The target was ribosomal-protein-serine acetyltransferase from Bacillota.

Target sequence: MIIETKRLSLRTFQEKDFADTFAIYKDNETCRYLLHDPWTSETAEDLFNVKISNSQLKRDQMLNLAVVFQNKIIGDLYVWYTDMRETVELGYSFNRAVSGNGFATEALQKLIHVLFEELDIHRIQVNIDSRNQASKKLCERLGMRIEGNFIEDYWNKGEWTMCKVYVGSRKI

Starting nanobody, numbered sequentially along the chain: QVQLVESGGGLVQAGGSLRLSCAASGFISAPRYIYWYRQAPGKEREWVAAIITGFGYIEYADSVKGRFTISRDNAKNTVYLQMNSLKPEDTAVYYCYVRSGSRYWGQGTQVTVSA

Backbone model:
């Protein structure tokens, strides 16, 4: 699968993408609100190979798309089905060095369009840590509405956390 | 209807082993976020282990690292918690928790570790 935007290409991960992907996930701040710790030299190869295997959006498999800008991987998009028909959860991570250029908005706007118009998805959900202001602002720029606010319902990295759920729906 | 059913609990002597199962049914897609929690009498529910499929991540609470192993059989839609070197402080009701768009809790299974 390949999706094109004005500046970006969204495609499945390839073996050559390892170094750029490791640069994203070794960063402490990037992983601050994720469910895992930063990648290390001991863990990175195995974790990366999982992203390569995530090559199709299926009910038993998630999809990972590399965000490519000028032959470099600057982001990772992930999509998977939920427990409801035509409903997916969407996640993302971007290299902090490219922040402020509108890349996340550009990539996700196109991906959301493809999910609604080409992949017959009705509803897209994003779960974010309530403290993640950058992700909150991104969901708002994407025109998503808040539908859930879960207070201390989720244990992550040694603490009870709060989750906000942002939602987009296919328009008729 | 989505259901989570835990099994494999029981009474075991300290140093022993148990394997818990969480059988998931009624999901139209394989759940991604699967957790074990436990609650001892009079205490708050606490996280034990997580497996996040599709991301390749497995995590454990410090109190169980090296003794407990979480795993998943996708064909059976079942998650396991292998508990080795059990201690009396592992005595609790063990709960399976799944997040897959919605949040689901199992009914729990009792684990009792005698001295």
């Amino acid at each position: 699968m390949i999706i094109e935007t004005k500046r970006l290409s969204l495609r499945t991960f390839q073996e050559k993408d390892f170094a750029d992907t490791f640069a994203i996930y070794k960063d402490n701040e990037t992983c601050r609100y994720l469910l895992h710790d930063p990648w290390t030299s001991e863990t990175a190869e195995d974790l990366f190979n999982v992203k390569i295997s995530n090559s199709q959006l299926k009910r038993d498999q998630m999809l990972n798309l590399a965000v490519v800008f000028q032959n470099k991987i600057i982001g990772d998009l992930y999509v998977w089905y939920t427990d409801m028909r035509e409903t997916v959860e969407l996640g993302y991570s971007f290299n902090r060095a490219v922040s402020g250029n509108g890349f996340a908005t550009e990539a996700l706007q196109k991906l959301i369009h493809v999910l609604f118009e080409e992949l017959d998805i009705h509803r897209i959900q994003v779960n974010i840590d309530s403290r993640n202001q950058a992700s909150k602002k991104l969901c708002e720029r994407l025109g998503m509405r808040i539908e859930g606010n879960f207070i201390e319902d989720y244990w992550n990295k040694g603490e009870w956390t709060m989750c906000k759920v942002y939602v987009g729906s296919r328009k008729i | 209807q989505v259901q989570l059913v835990e099994s494999g609990g029981g009474l075991v002597q300290a140093g022993g082993s148990l394997r818990l199962s969480c059988a998931a049914s009624g999901f139209i897609s394989a759940p991604r976020y699967i957790y074990w929690y436990r609650q001892a009498p009079g205490k708050e529910r606490e996280w034990v282990a997580a497996i996040i499929t599709g991301f390749g991540y497995i995590e454990y609470a410090d109190s169980v690292k090296g003794r407990f192993t979480i795993s998943r059989d996708n064909a059976k839609n079942t998650v396991y918690l292998q508990m080795n070197s059990l201690k009396p402080e592992d005595t609790a009701v063990y709960y399976c928790y799944v997040r897959s768009g919605s949040r689901y809790w199992g009914q729990g299974t009792q684990v009792t570790v005698s001295a």

All structures and binding outcomes here were predicted by computer, not measured.

## Variant 1: Y33F/R99T

The starting nanobody served as the template. It had no reliable pose, so its Tyr33 (CDR1) and Arg99 (CDR3) had no assignable contacts. With Y33F/R99T introduced, predicted affinity was roughly conserved, and the template stayed. Phe33 rested against the target's Leu35 and Trp80, a natural setting for a nonpolar ring, while Thr99 found no lasting partner.

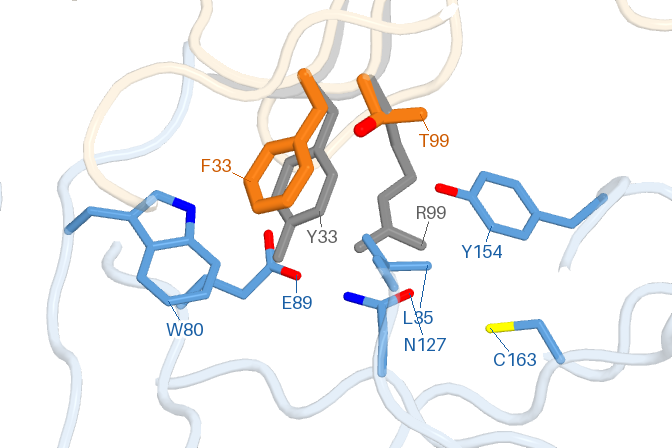
Y33F/R99T near target Leu35, Trp80 and Glu89, with old side chains gray, new ones orange and target residues blue. These views use one predicted model apiece and draw its polar contacts as dashes; only those that persist from model to model count as bonds in the text.

## Variant 2: R32Y/Y33R

This variant exchanged neighboring charged and aromatic residues in CDR1, neither with known contacts. Swapped into the template, R32Y/Y33R impaired predicted binding. No dependable pose emerged to explain why.

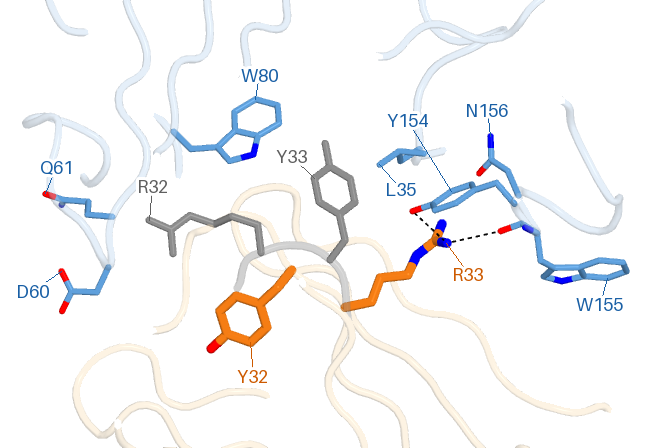
R32Y/Y33R near target Leu35, Gln61 and Trp80.

## Variant 3: Y33I/F55W/S100R

One residue changed in each CDR, again with no established partners. The Y33I/F55W/S100R variant was predicted to engage the target less strongly than the template. Its placement remained uncertain, so no single swap could be blamed.

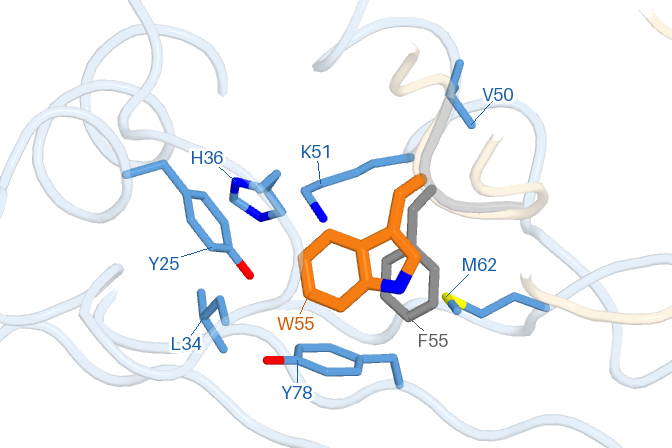
F55W near target His36, Met62 and Tyr78.

## Variant 4: Y57W/G101S

Tyr57 in CDR2 and Gly101 in CDR3 also lacked defined contacts. Following Y57W/G101S, predicted binding was enhanced, and this variant became the template.

A defined pose appeared, with Trp57 against the target's His36 and Asp37. Ser101 lay on target Thr82 and hydrogen-bonded to Asp83, while its backbone bonded to Asp83 and Gln125. A broader ring and an added hydroxyl may have anchored separate loops, though their contributions could not be separated.

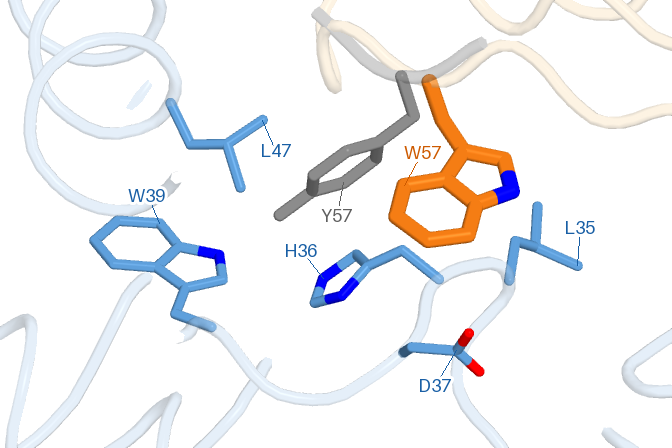
Y57W near target His36, Asp37 and Leu47.

## Variant 5: R32Y/R99Y

The binder's Arg32 touched target Gln61 and Trp80 and hydrogen-bonded to the Gln61 backbone. Its Arg99 formed a salt bridge with target Glu89 and leaned on Asn127. R32Y/R99Y likely made a poorer binder than the template, by prediction. The pose became uncertain, perhaps in part because tyrosine cannot supply the charge that paired with Glu89.

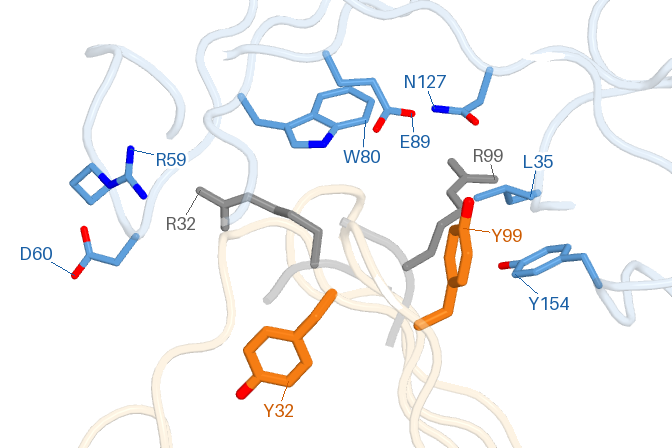
R32Y/R99Y near target Trp80, Glu89 and Asn127.

## Variant 6: S29P/R99K

Ser29 in CDR1 lay against the target's Arg59 and Tyr81, and Arg99 was paired with Glu89. Built from the template, S29P/R99K was the weaker binder in the model and had no trustworthy pose. Lysine kept the charge but lacked arginine's broad hydrogen-bonding tip, while proline restricted the backbone. Either might have mattered.

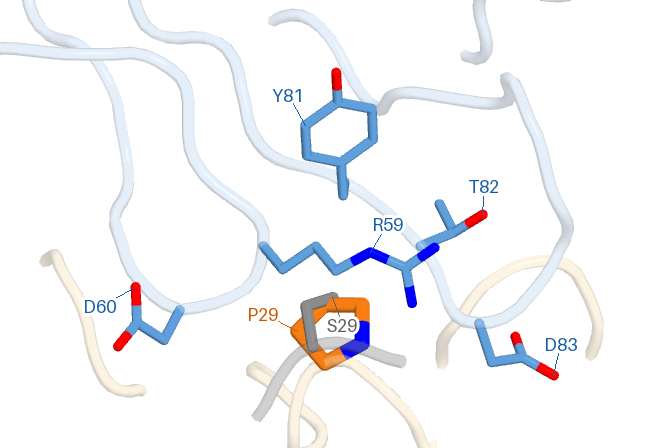
S29P near target Arg59 and Tyr81.

## Variant 7: F55M/R103H

Phe55 in CDR2 sat on the target's Met62 and Tyr78. Arg103 in CDR3 hydrogen-bonded to target Asn127, touched Phe150 and formed a salt bridge with Asp153. Introducing F55M/R103H severely compromised predicted affinity and left no settled pose. Giving up an aromatic contact and a charge pair together may have been too much for this template.

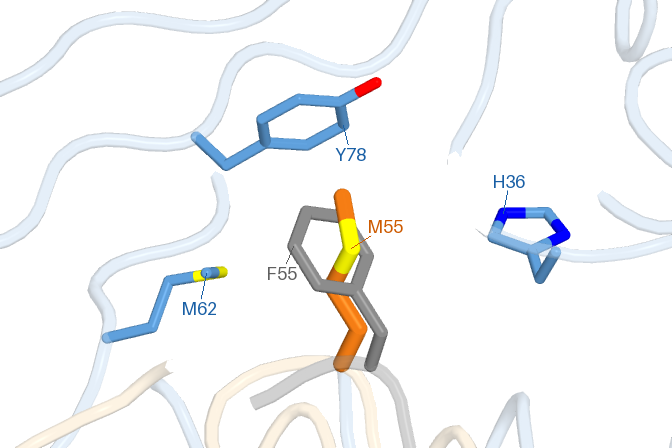
F55M near target His36, Met62 and Tyr78.

## Variant 8: I52V/Y97A

Ile52 in CDR2 rested on target Leu35, while Tyr97 at the base of CDR3 only grazed Asp153. The I52V/Y97A change impaired modelled binding, and the pose was no longer clear. Both swaps shortened side chains, possibly loosening the nonpolar contact with Leu35 or the support beneath CDR3.

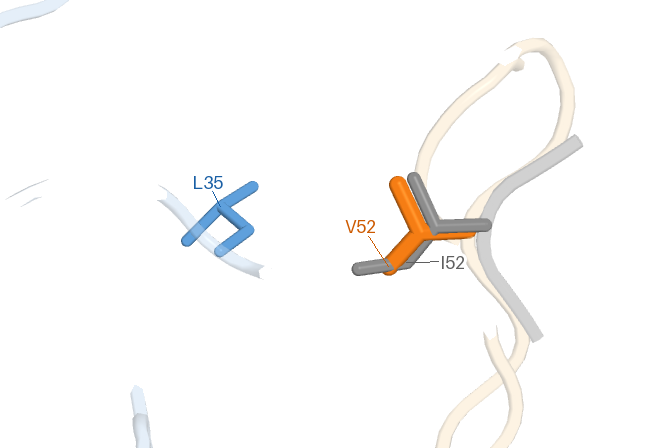
I52V beside target Leu35.

## Variant 9: Y33E/F55L/R103H

Tyr33 lay against the target's Leu35 and Trp80, Phe55 against Met62 and Tyr78, and Arg103 beside Asn127, Phe150 and Asp153. The Y33E/F55L/R103H variant was predicted to engage the target far less strongly than the template. No reliable pose resulted. Besides removing rings and a salt bridge, the swaps introduced an acid, which may have suited a site containing Glu89 and Asp153 poorly.

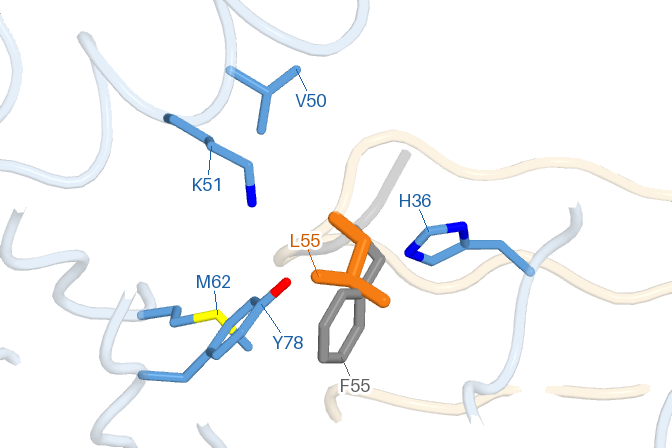
F55L near target His36, Met62 and Tyr78.

## Variant 10: R32Q/S100N

Arg32 contacted the target's Gln61 and Trp80, and Ser100 hydrogen-bonded to both the side chain and backbone of target Asp83. Following R32Q/S100N, predicted binding was essentially unaltered, so the template stayed. Gln32 kept the Trp80 contact, and Asn100 kept the backbone bond while touching Thr82 and Asp83. New contacts elsewhere, including binder Tyr97 with target Tyr154, may have offset the lost bonds.

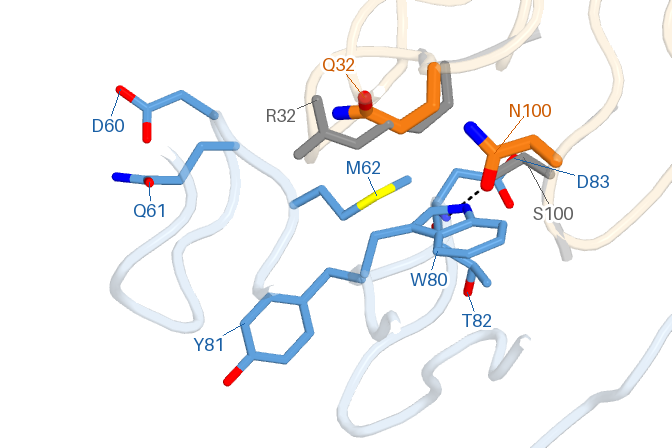
R32Q/S100N near target Gln61, Trp80, Thr82 and Asp83.

## Variant 11: S29A/P31G

In CDR1, Ser29 touched target Arg59 and Tyr81, while Pro31 had no persistent partner. S29A/P31G yielded a likely better binder, according to the model, and became the template.

Ala29 merely brushed the target's Arg59 and Asp60, and Gly31 made no steady contact, so direct contacts explained little. A more flexible loop may have settled differently: binder Phe27 moved from target Asp83 to Arg59, and Arg32 left Gln61. Binder Phe55 also reached His36.

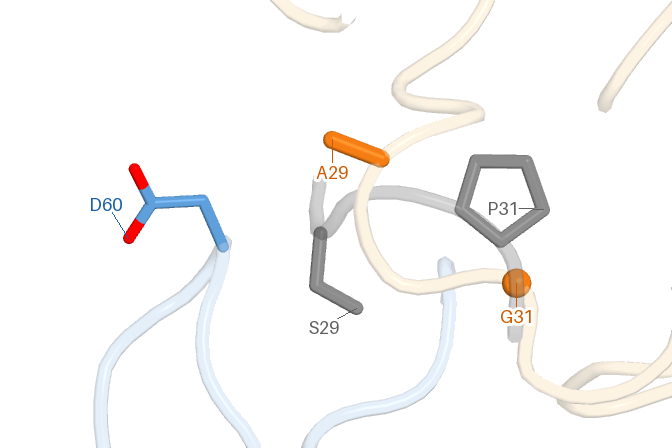
S29A/P31G near target Asp60, with the old binder overlaid on the new pose.

## Variant 12: F27H/S101F/R103Y

Phe27 now lay on target Arg59, Ser101 bonded to Asp83 and Gln125, and Arg103 retained its salt bridge with Asp153. Built from this template, F27H/S101F/R103Y was predicted to be much the weaker binder, with no dependable pose. Replacing a small hydroxyl side chain and a charged one with bulky rings may have disrupted CDR3's polar contacts, although His27 could also have contributed.

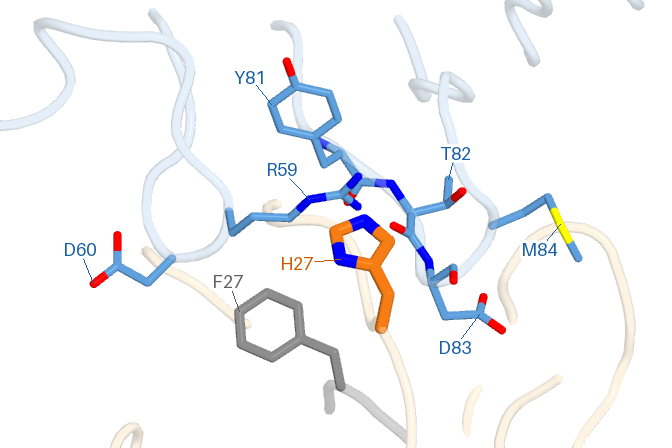
F27H near target Arg59, Tyr81 and Asp83, with the variant overlaid on the template's pose.

## Variant 13: R32T/S100K

Arg32 rested on the target's Met62 and Trp80, and Ser100 hydrogen-bonded to Asp83. With R32T/S100K introduced, predicted affinity was badly compromised and the pose was unresolved. Glutamine and asparagine had been tolerated here on the previous template, suggesting that threonine was too short to reach Trp80, or lysine too long to fit beside Asp83.

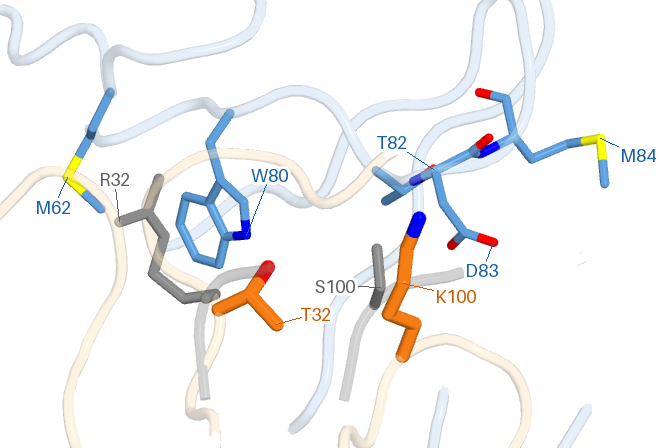
R32T/S100K near target Met62, Trp80 and Asp83, with the variant overlaid on the template's pose.

## Variant 14: Y33K/R103H

Tyr33 sat on target Leu35 and Trp80, while Arg103 contacted Asn127, Phe150 and Asp153. Swapped into the template, Y33K/R103H boosted predicted binding and was carried forward.

The pose shifted. Lys33 lay along target Leu35 and hydrogen-bonded to its backbone and to Asn156, while His103 bonded to the Asp153 backbone. Binder Arg32 took over the Glu89 salt bridge from Arg99, and Phe27 gained Tyr81 and Asp83. Lysine's nonpolar stem and charged tip plausibly suited this mixed surface. R103H had appeared in two much weaker predictions, so its effect probably depended on the surrounding sequence.

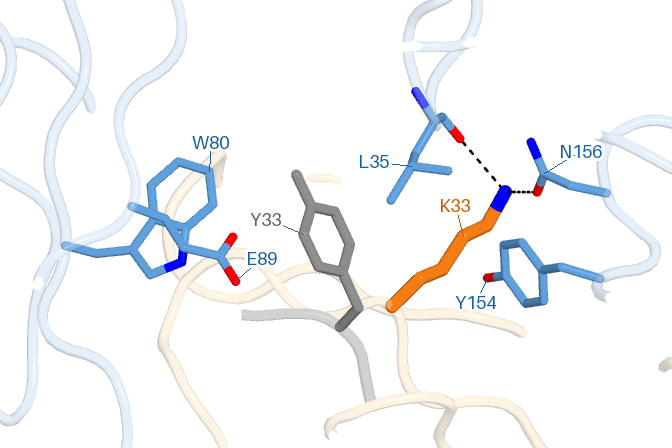
Y33K near target Leu35, Trp80 and Asn156.

## Variant 15: A29P/A30V/F55M

Ala29 only skimmed the target's Trp80 and Tyr81, Ala30 touched Gln61 and Met62, and Phe55 contacted His36, Met62 and Tyr78. The A29P/A30V/F55M variant was predicted to engage the target more strongly than the template, and replaced it.

Pro29 settled on target Thr82, and Val30 spread across Asp60, Gln61, Met62 and Trp80. Met55 kept Met62 and Tyr78 but lost His36. Fuller nonpolar packing by CDR1 may explain the gain. Pro29 and Met55 had each appeared in a rejected variant, showing that a combination's result need not condemn its individual swaps.

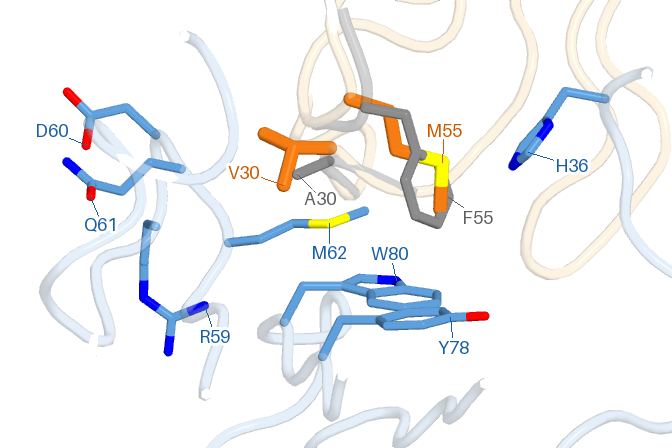
A30V/F55M near target Gln61, Met62, Tyr78 and Trp80.

## Variant 16: F27Y/Y35L/G54D

Phe27 covered target Arg59, Tyr81, Thr82 and Asp83. The binder's Tyr35 packed against target Tyr154 and hydrogen-bonded to it, Asn156 and the Trp155 backbone. The backbone of binder Gly54 bonded to target Asn54. Following F27Y/Y35L/G54D, predicted binding was sharply reduced, and the template stayed.

Tyr27 added hydrogen bonds to the target backbone at Arg59 and Tyr81, and Asp54 added one at Met62, but binder Leu35 scarcely reached Trp155. Losing Tyr35's network was the likeliest cause, though the cost of burying Asp54 could not be excluded.

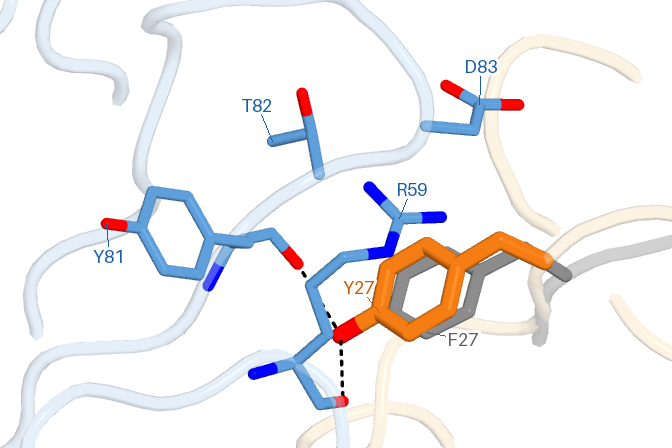
F27Y near target Arg59, Tyr81, Thr82 and Asp83.

## What the predictions favor

Variant 15 was the best design overall, with a confidently modelled interface and far better predicted binding than the start. It carried S29P/A30V/P31G/Y33K/F55M/Y57W/G101S/R103H.

Final sequence: QVQLVESGGGLVQAGGSLRLSCAASGFIPVGRKIYWYRQAPGKEREWVAAIITGMGWIEYADSVKGRFTISRDNAKNTVYLQMNSLKPEDTAVYYCYVRSSSHYWGQGTQVTVSA

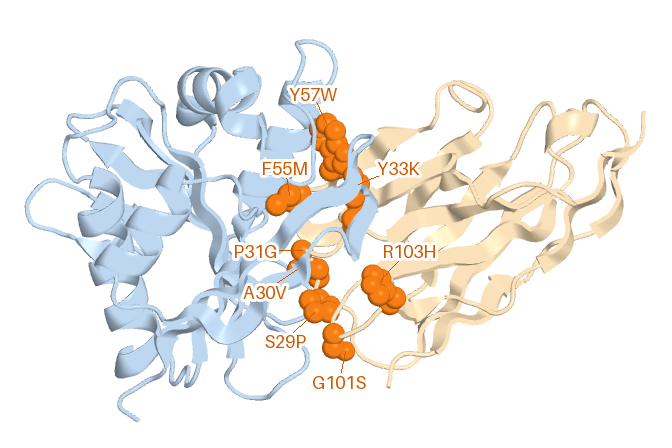
The final complex, with the target pale blue, the binder pale orange and side chains that differ from the start as orange spheres.

The predictions favored nonpolar packing from CDR1, with Phe27, Pro29 and Val30 covering the target's Arg59 to Met62 and Trp80 to Asp83 stretches. In CDR2, they favored Ile52 on target Leu35, Met55 on Met62 and Tyr78, and a broad Trp57 ring on His36, Asp37 and Leu47, with the Gly54 backbone bonding to Asn54.

Long, positive side chains suited the polar partners: binder Arg32 for target Glu89, Arg99 for Asp153, and Lys33 for Asn156 and the Leu35 backbone. Binder Tyr35 and Tyr97 supplied rings against target Tyr154, with Tyr35 also hydrogen-bonding along Tyr154 to Asn156.

The predictions disfavored combinations that removed those tyrosines, shortened Ile52, put an acid at binder position 33 or 54, or placed bulky residues at 100 or 101. Because every swap was tested alongside others, these preferences remained inferences tied to their template.